Q: The target is a bacterial dTTP/UTP pyrophosphatase.

Target sequence: MTLYLASTSPRRRELLAQTDIKFSTLDVAVDESLRGKELPTAYVERLAKEKAEAGFKSVQDDEGAIVLAADTIVVLEEDILGKPSDQSQAGQMLRALSGRSHTVMTAFAIKTKEQIRVQRVNTTVFFRSITSKEIDWYWHTGEQQDKAGGYGIQSKGGVFVSAISGSYSAVVGLPLAEVVTALQSLGVFPEPA

Starting minibinder sequence: MKFSEEQLEYAREYKKESEKGQNTRIMRPLPNGNVFVRLEESGVEVEMESEEFEKVVEKVMKQ

Modelled complex:
Amino acid sequence: MTLYLASTSPRRRELLAQTDIKFSTLDVAVDESLRGKELPTAYVERLAKEKAEAGFKSVQDDEGAIVLAADTIVVLEEDILGKPSDQSQAGQMLRALSGRSHTVMTAFAIKTKEQIRVQRVNTTVFFRSITSKEIDWYWHTGEQQDKAGGYGIQSKGGVFVSAISGSYSAVVGLPLAEVVTALQSLGVFPEPA
Amino acid sequence: MKFSEEQLEYAREYKKESEKGQNTRIMRPLPNGNVFVRLEESGVEVEMESEEFEKVVEKVMKQ
Repeated sequence: MTLYLASTSPRRRELLAQTDIKFSTLDVAVDESLRGKELPTAYVERLAKEKAEAGFKSVQDDEGAIVLAADTIVVLEEDILGKPSDQSQAGQMLRALSGRSHTVMTAFAIKTKEQIRVQRVNTTVFFRSITSKEIDWYWHTGEQQDKAGGYGIQSKGGVFVSAISGSYSAVVGLPLAEVVTALQSLGVFPEPA
Repeated sequence: MKFSEEQLEYAREYKKESEKGQNTRIMRPLPNGNVFVRLEESGVEVEMESEEFEKVVEKVMKQ
């Protein structure tokens, strides 16, 4: 059986590599538009599922293909905070998150020939109060543009996070405990170094 | 769209699991074109047409 990670995210590749589970990568692209009044939970699960299905189609000649995909969103009071388009929007996101909690929702899907597993993991993230000076500093680090909610917990944006309740790796982009458990149920295990 | 009691029970259980911050479902296509869906935590199972799946959840989640 061959595990494929259907993701263009360097963070997800790095996270999965930490497990010592052997895998190949697939580049996938799907339409990430919201569907009308779709709830954040439905949206993130749908994208994870669609990415896994798209990845599986490209390797369907592999009899033992297992395809893992994921999607991550930042939700504040039912609003999805996407990737900031510019400095003004990035600052607005940090000001909205400042001194409050928000939810990071990561869904992953595992597609085999027989079935698809879709699993969503919510994590509550607590921000301390953030100053205007820090908002300006963070934009100029250059790390906000490719991150939902305009921050990354793993790097310099970690300075804003005072606590989490849930899965740290899910906030980064892939809930490793849950992913490893799901893969083990399919007979996929870490290989000894 | 009108849903069976089994479909509505699935969607209500999905909502309960969703409100706890995690949700896990296993979906298998069936020979008749329907999808078998199991909510892993509760064990609730249902068979339905794939297009009905998202609609029944949407109906219950919006109420």

A: All structures and binding outcomes discussed here are computed rather than measured.

Q: Would the binder edits R25V, M27G and K62T help or hurt the interaction with the target?

A: Hurt, and badly, the predictions say. In the binder's first strand, R25 forms a salt bridge with target E45, and M27 rests against target K49, I116 and V118. K62, in its second helix, only grazes target K37. The mutant cannot be placed reliably, perhaps because it loses a charge pair and glycine loosens the strand.

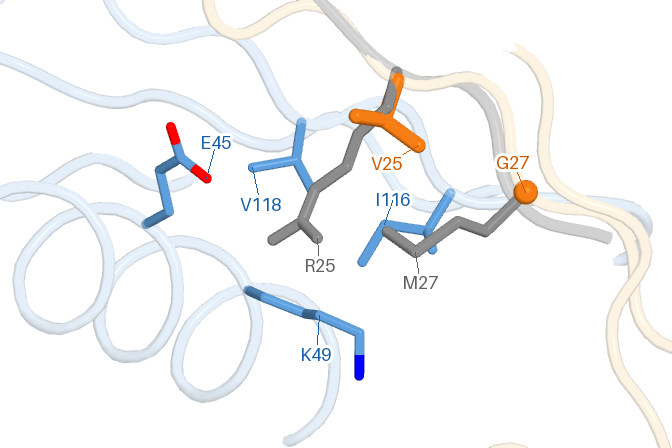
M27G and R25V laid onto the earlier pose, with old side chains gray, new ones orange, and target E45, K49, I116 and V118 blue. The close-ups each come from a single predicted structure, whose polar contacts are dashed; the description keeps to bonds found in a majority of the models.

Q: Is the combination R25L, M27E and M61R expected to increase affinity?

A: No; a decrease is expected. L25 keeps the backbone hydrogen bond to target V118 but loses the salt bridge to target E45. E27 pairs with target K49, and R61 adds a hydrogen bond to the backbone of target K37. These polar gains apparently fail to cover the losses, so the starting design remains the baseline.

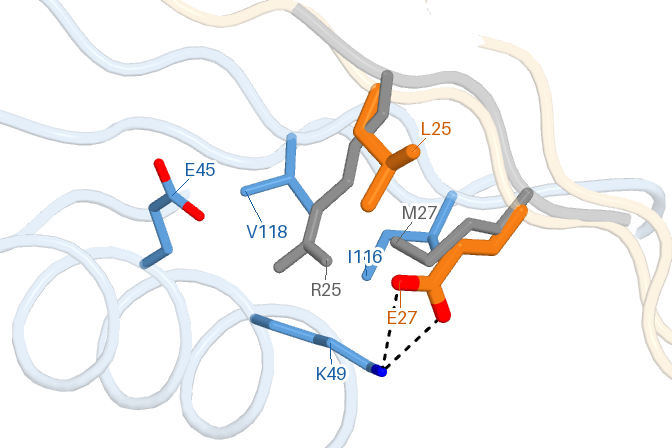
M27E and R25L beside target E45, K49, I116 and V118.

Q: Is the effect of N23L with M27H on affinity positive, negative, or null?

A: Strongly positive in the predictions, making this mutant the baseline. L23 keeps asparagine's backbone bond to target R120. H27 holds on to target I116 but lacks methionine's packing with target K49 and V118. Elsewhere, binder R25 settles against target V118, binder E54 pairs with target R35, and the backbone of binder S18 bonds to target R120. Leucine may suit a strand better than asparagine, but neither edit can be credited alone.

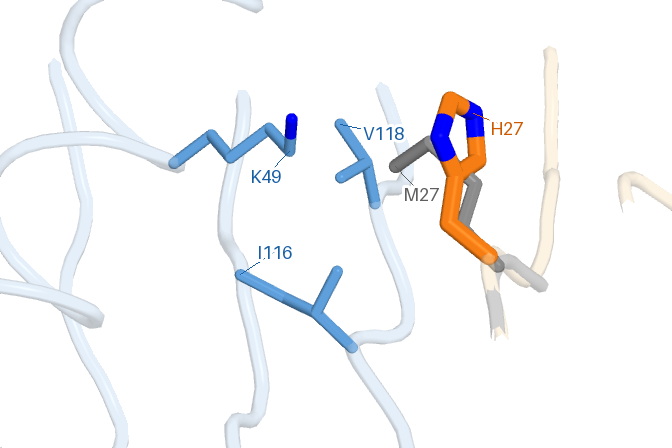
M27H with target K49, I116 and V118.

Q: Tell me whether the G21E, Q22I and T24V mutant gains or loses affinity.

A: It loses a great deal of predicted affinity. In the baseline, loop residue G21 bonds backbone to backbone with target N122, Q22 touches target V121 and hydrogen-bonds to target E178, and T24 lies against target R117 and Q119. No dependable pose emerges for the mutant. Isoleucine cannot make glutamine's side-chain bond, which may contribute.

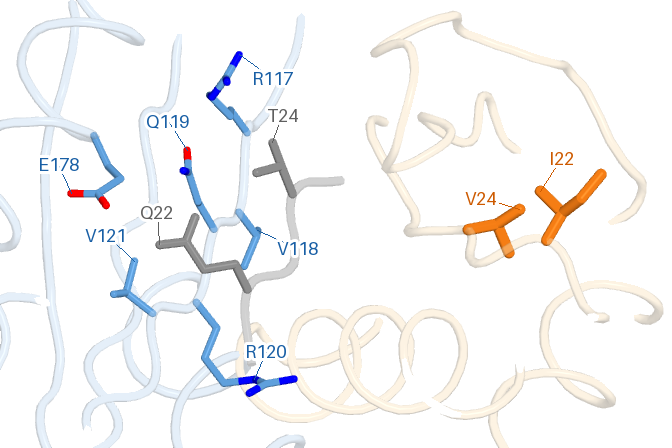
Q22I and T24V laid onto the earlier pose, near target R117, Q119, V121 and E178.

Q: Relative to the baseline, does G21A with M61H and K62H lose or gain affinity?

A: It is predicted to lose heavily. The edits affect both G21, which bonds to target N122, and M61 and K62, which lean on target L39. Alanine may restrict the loop, and histidines may fit that leucine less well than flexible chains, but without a trustworthy pose these are guesses.

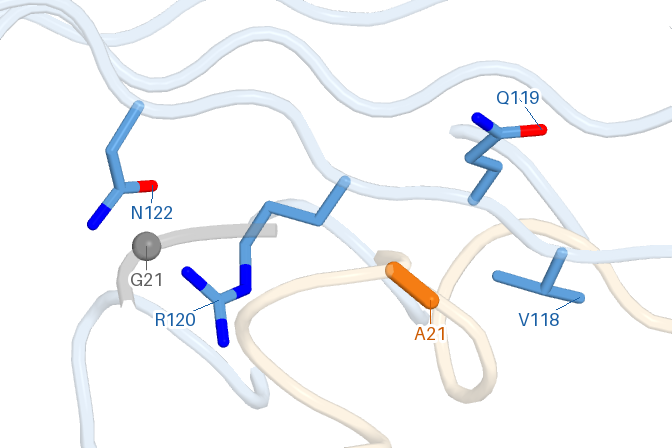
G21A laid onto the earlier pose, near target R120 and N122.

Q: Would R25Y help or hurt the interaction?

A: Help, according to the predictions, and it joins the baseline. Tyrosine replaces the salt bridge to target E45 with a hydrogen bond and packing, while keeping both backbone and side-chain contact with target V118. The backbone bond from binder S18 to target R120 disappears. A positive charge is evidently not required at position 25, and a broad ring may cover this patch better.

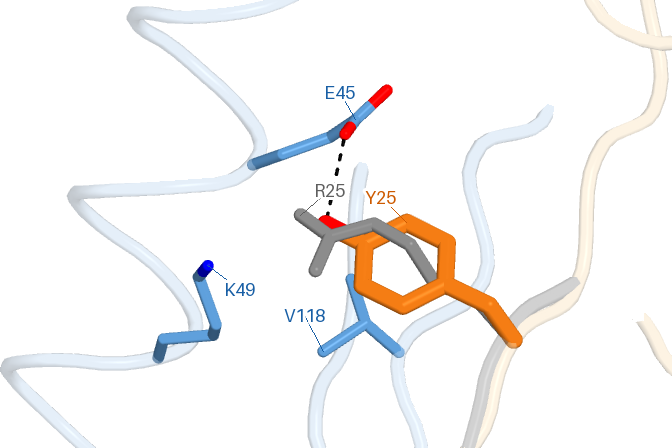
R25Y with target E45, K49 and V118.

Q: Is Y10F expected to increase the binder's affinity?

A: No; essentially no change is expected, and the baseline keeps Y10. This position in the first helix makes no lasting target contact with either ring, so the hydroxyl probably matters little to the interface.

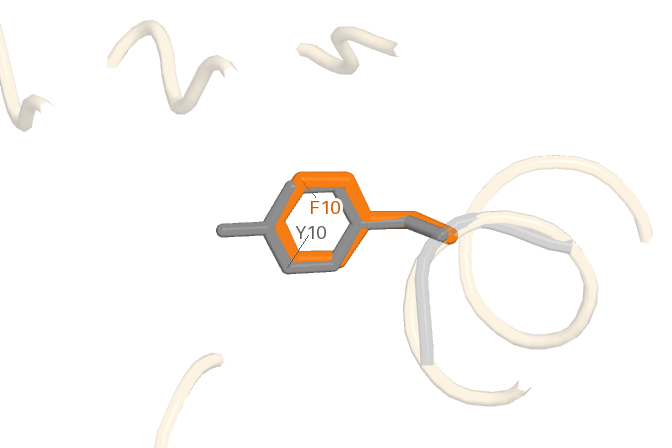
Y10F, with no target residue near enough to draw.

Q: Is the effect of Y14N with H27D positive, negative, or null?

A: Negative, by a large predicted margin. Y14 reaches from the binder's first helix to hydrogen-bond with target E45, while H27 lies against target I116. The mutant has no convincing bound arrangement. Asparagine is probably too short to stand in for tyrosine, and aspartate is poorly suited to both strands and hydrophobic neighbours.

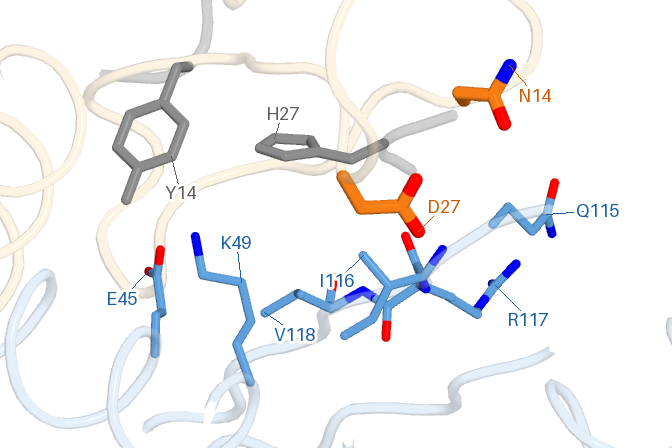
H27D and Y14N laid onto the earlier pose, near target E45, K49 and I116.

Q: Tell me whether the K62R mutant gains or loses affinity.

A: Neither; predicted affinity is about the same, so K62 stays. Both long, positive side chains bond to the backbone of target K37 and rest on target L39. A hydrogen bond from binder R28 to target Q115 is lost at no evident cost.

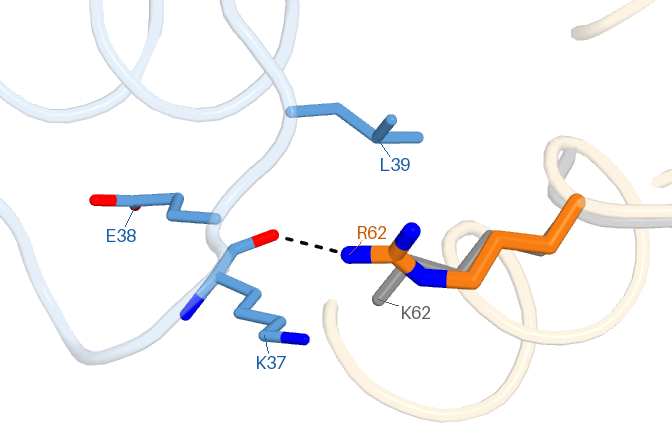
K62R with target K37, E38 and L39.

Q: Does Y25V lose or gain affinity relative to the baseline?

A: It suffers a large predicted loss, and no reliable pose is found. Y25 spans target E45 and V118, whereas valine has neither the reach nor the hydroxyl. Since valine generally favors strands, this single edit suggests that the position needs more than a good strand former.

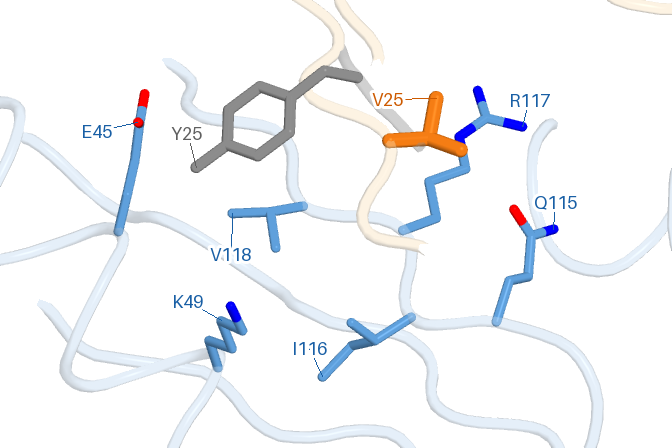
Y25V near target E45, K49, I116 and V118.

Q: Would G21E, H27I and P29N together help or hurt?

A: They are predicted to hurt. E21 keeps the backbone bond to target N122, and I27 keeps the contacts with target I116. N29 bonds to the backbones of target K113 and E114, in a region proline hardly reaches. However, binder Y25 lets go of target E45, and binder S18 trades its side-chain bond to target R120 for a backbone one. Extra bonds at the strand's end may come with a poorer fit elsewhere.

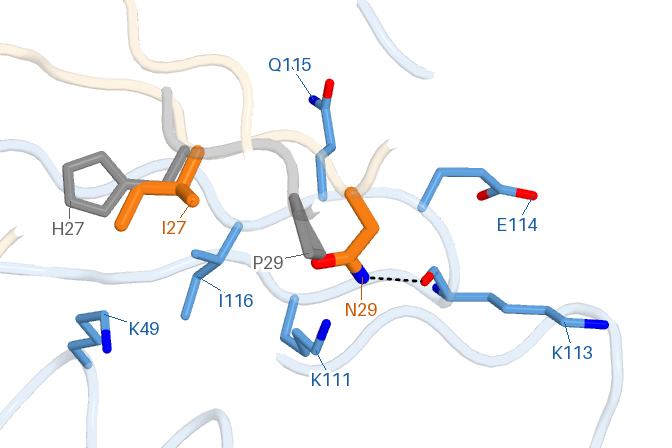
H27I and P29N with target K49, K113, E114 and I116.

Q: Is the combination Y10F, H27M and E49T expected to increase affinity?

A: Yes, an increase is expected, and all three edits enter the baseline. M27 makes the same kinds of contact with target I116 as histidine, and binder positions 10 and 49 have no steady partner before or after. Binder Y25 even loses target E45, and binder R28 its bond to target Q115. The contacts do not explain this gain.

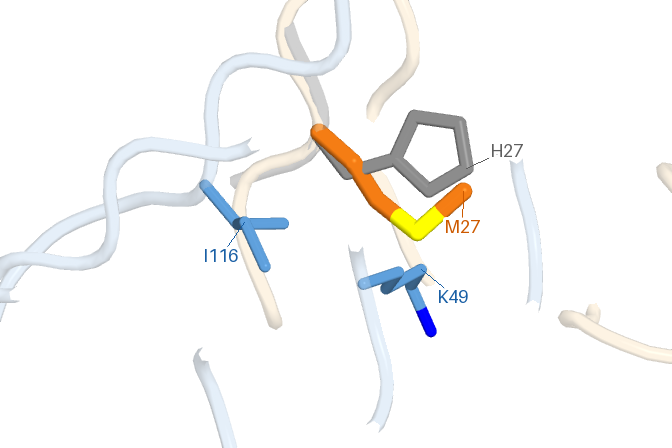
H27M with target K49 and I116.

Q: Is the effect of G21H, Q22I and Y25V positive, negative, or null?

A: Sharply negative, as modelled. H21 adds contacts with target N122 and G166, but I22 merely presses against target E178 where glutamine hydrogen-bonds. V25 keeps the backbone bond to target V118 without tyrosine's packing. Given its effect alone, Y25V plausibly accounts for much of the drop.

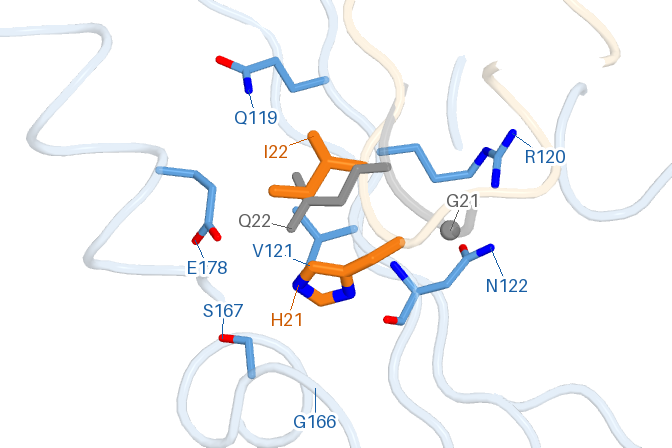
G21H and Q22I with target V121, N122, G166 and E178.

Q: Tell me whether L23F with P29K gains or loses affinity.

A: It loses predicted affinity. F23 reaches target E45, which leucine does not, and K29 adds a backbone bond to target E114. Meanwhile the side chains of binder Y14, S18 and K62 lose their bonds to target E45, R120 and K37, respectively. The new ring may crowd Y14, though the edits are not separated.

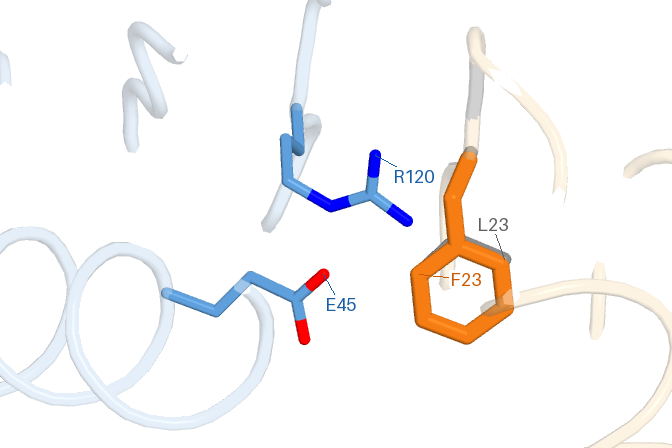
L23F with target E45 and R120.

Q: Compared with the baseline, does M27I lose or gain affinity?

A: Neither gain nor loss is predicted, so M27 stays. Isoleucine preserves the contacts with target I116 and also touches target K49, while binder Y25 regains target E45. Either hydrophobic side chain seems adequate here.

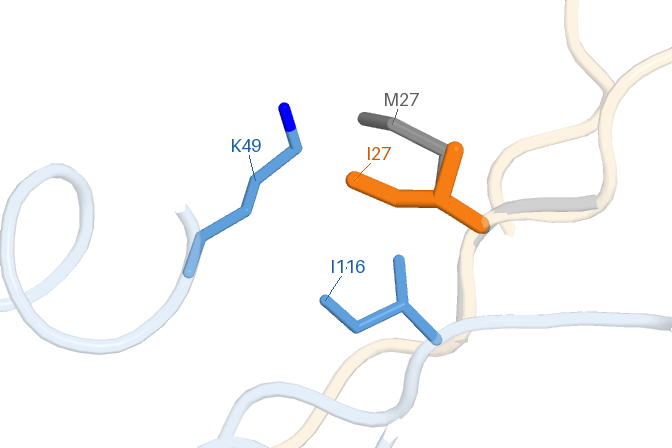
M27I with target K49 and I116.

Q: Would Q22F with Y25Q help or hurt?

A: Hurt severely, by the predictions. F22 still meets target V121 but cannot hydrogen-bond to target E178. Q25 bonds to target E45 but gives up the packing on target V118. This suggests that the polar group and the ring each serve better in their baseline positions.

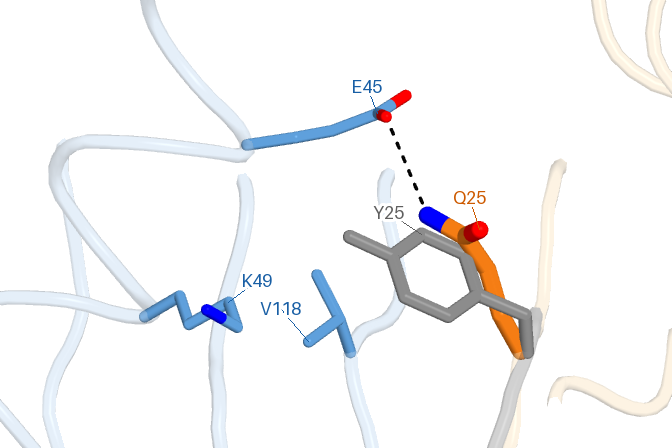
Y25Q with target E45, K49 and V118.

Q: Are Y14F, G21N and E40P together expected to increase affinity?

A: No; a decrease is expected. F14 lacks the hydroxyl that bonds to target E45, and P40 removes a binder loop's salt bridge to target R117. N21 keeps the backbone bond to target N122 and adds packing there. The lost polar links are plausible causes, though binder M27 and K62 also shed contacts.

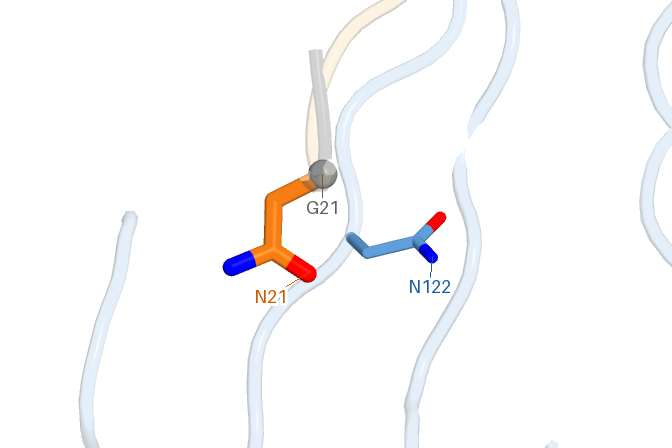
G21N beside target N122.

Q: Which design comes out best overall?

A: The baseline carrying Y10F, N23L, R25Y and E49T, with position 27 back to methionine. It is predicted to bind far better than the start, in a confidently modelled complex.

Final sequence: MKFSEEQLEFAREYKKESEKGQLTYIMRPLPNGNVFVRLEESGVEVEMTSEEFEKVVEKVMKQ

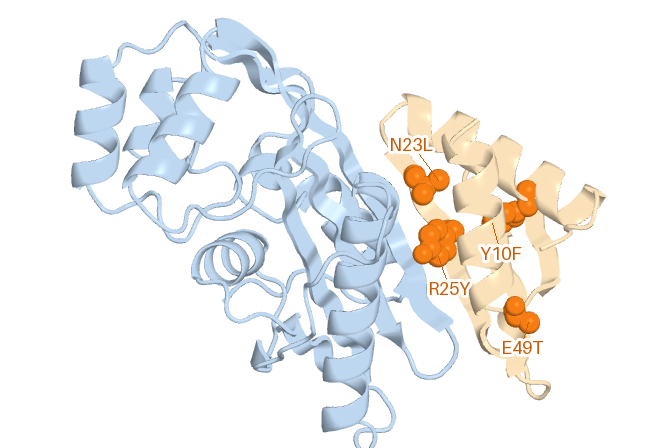
The final complex, with the target pale blue, the binder pale orange, and side chains that differ from the start as orange spheres.

Q: What does this target want from a binder?

A: The predictions favor a strand paired with the target's own, with backbone bonds from binder positions 21, 23, 25 and 27 to target N122, R120, V118 and I116. The clearest side-chain preference is at 25, where tyrosine lying on target V118 beats arginine and far outdoes valine. Position 27 accepts methionine, isoleucine or histidine against target I116. Glycine at 21, a hydrogen-bonding glutamine at 22 and leucine at 23 also look favorable, though that evidence comes from combined edits.

Around these, the best model has binder T24 and I26 resting on the target strand, hydrogen bonds from Y14 and S18 to target E45 and R120, acidic E40 and E54 facing target R117 and R35, and a long, positive residue at 62 beside target K37 and L39.

The predictions argue against valine at 25 and, less directly, against glycine or acids at 27, hydrophobic residues at 22, and removing the polar groups at 14 and 40. They also favor preserving the existing fit over adding contacts that disturb it.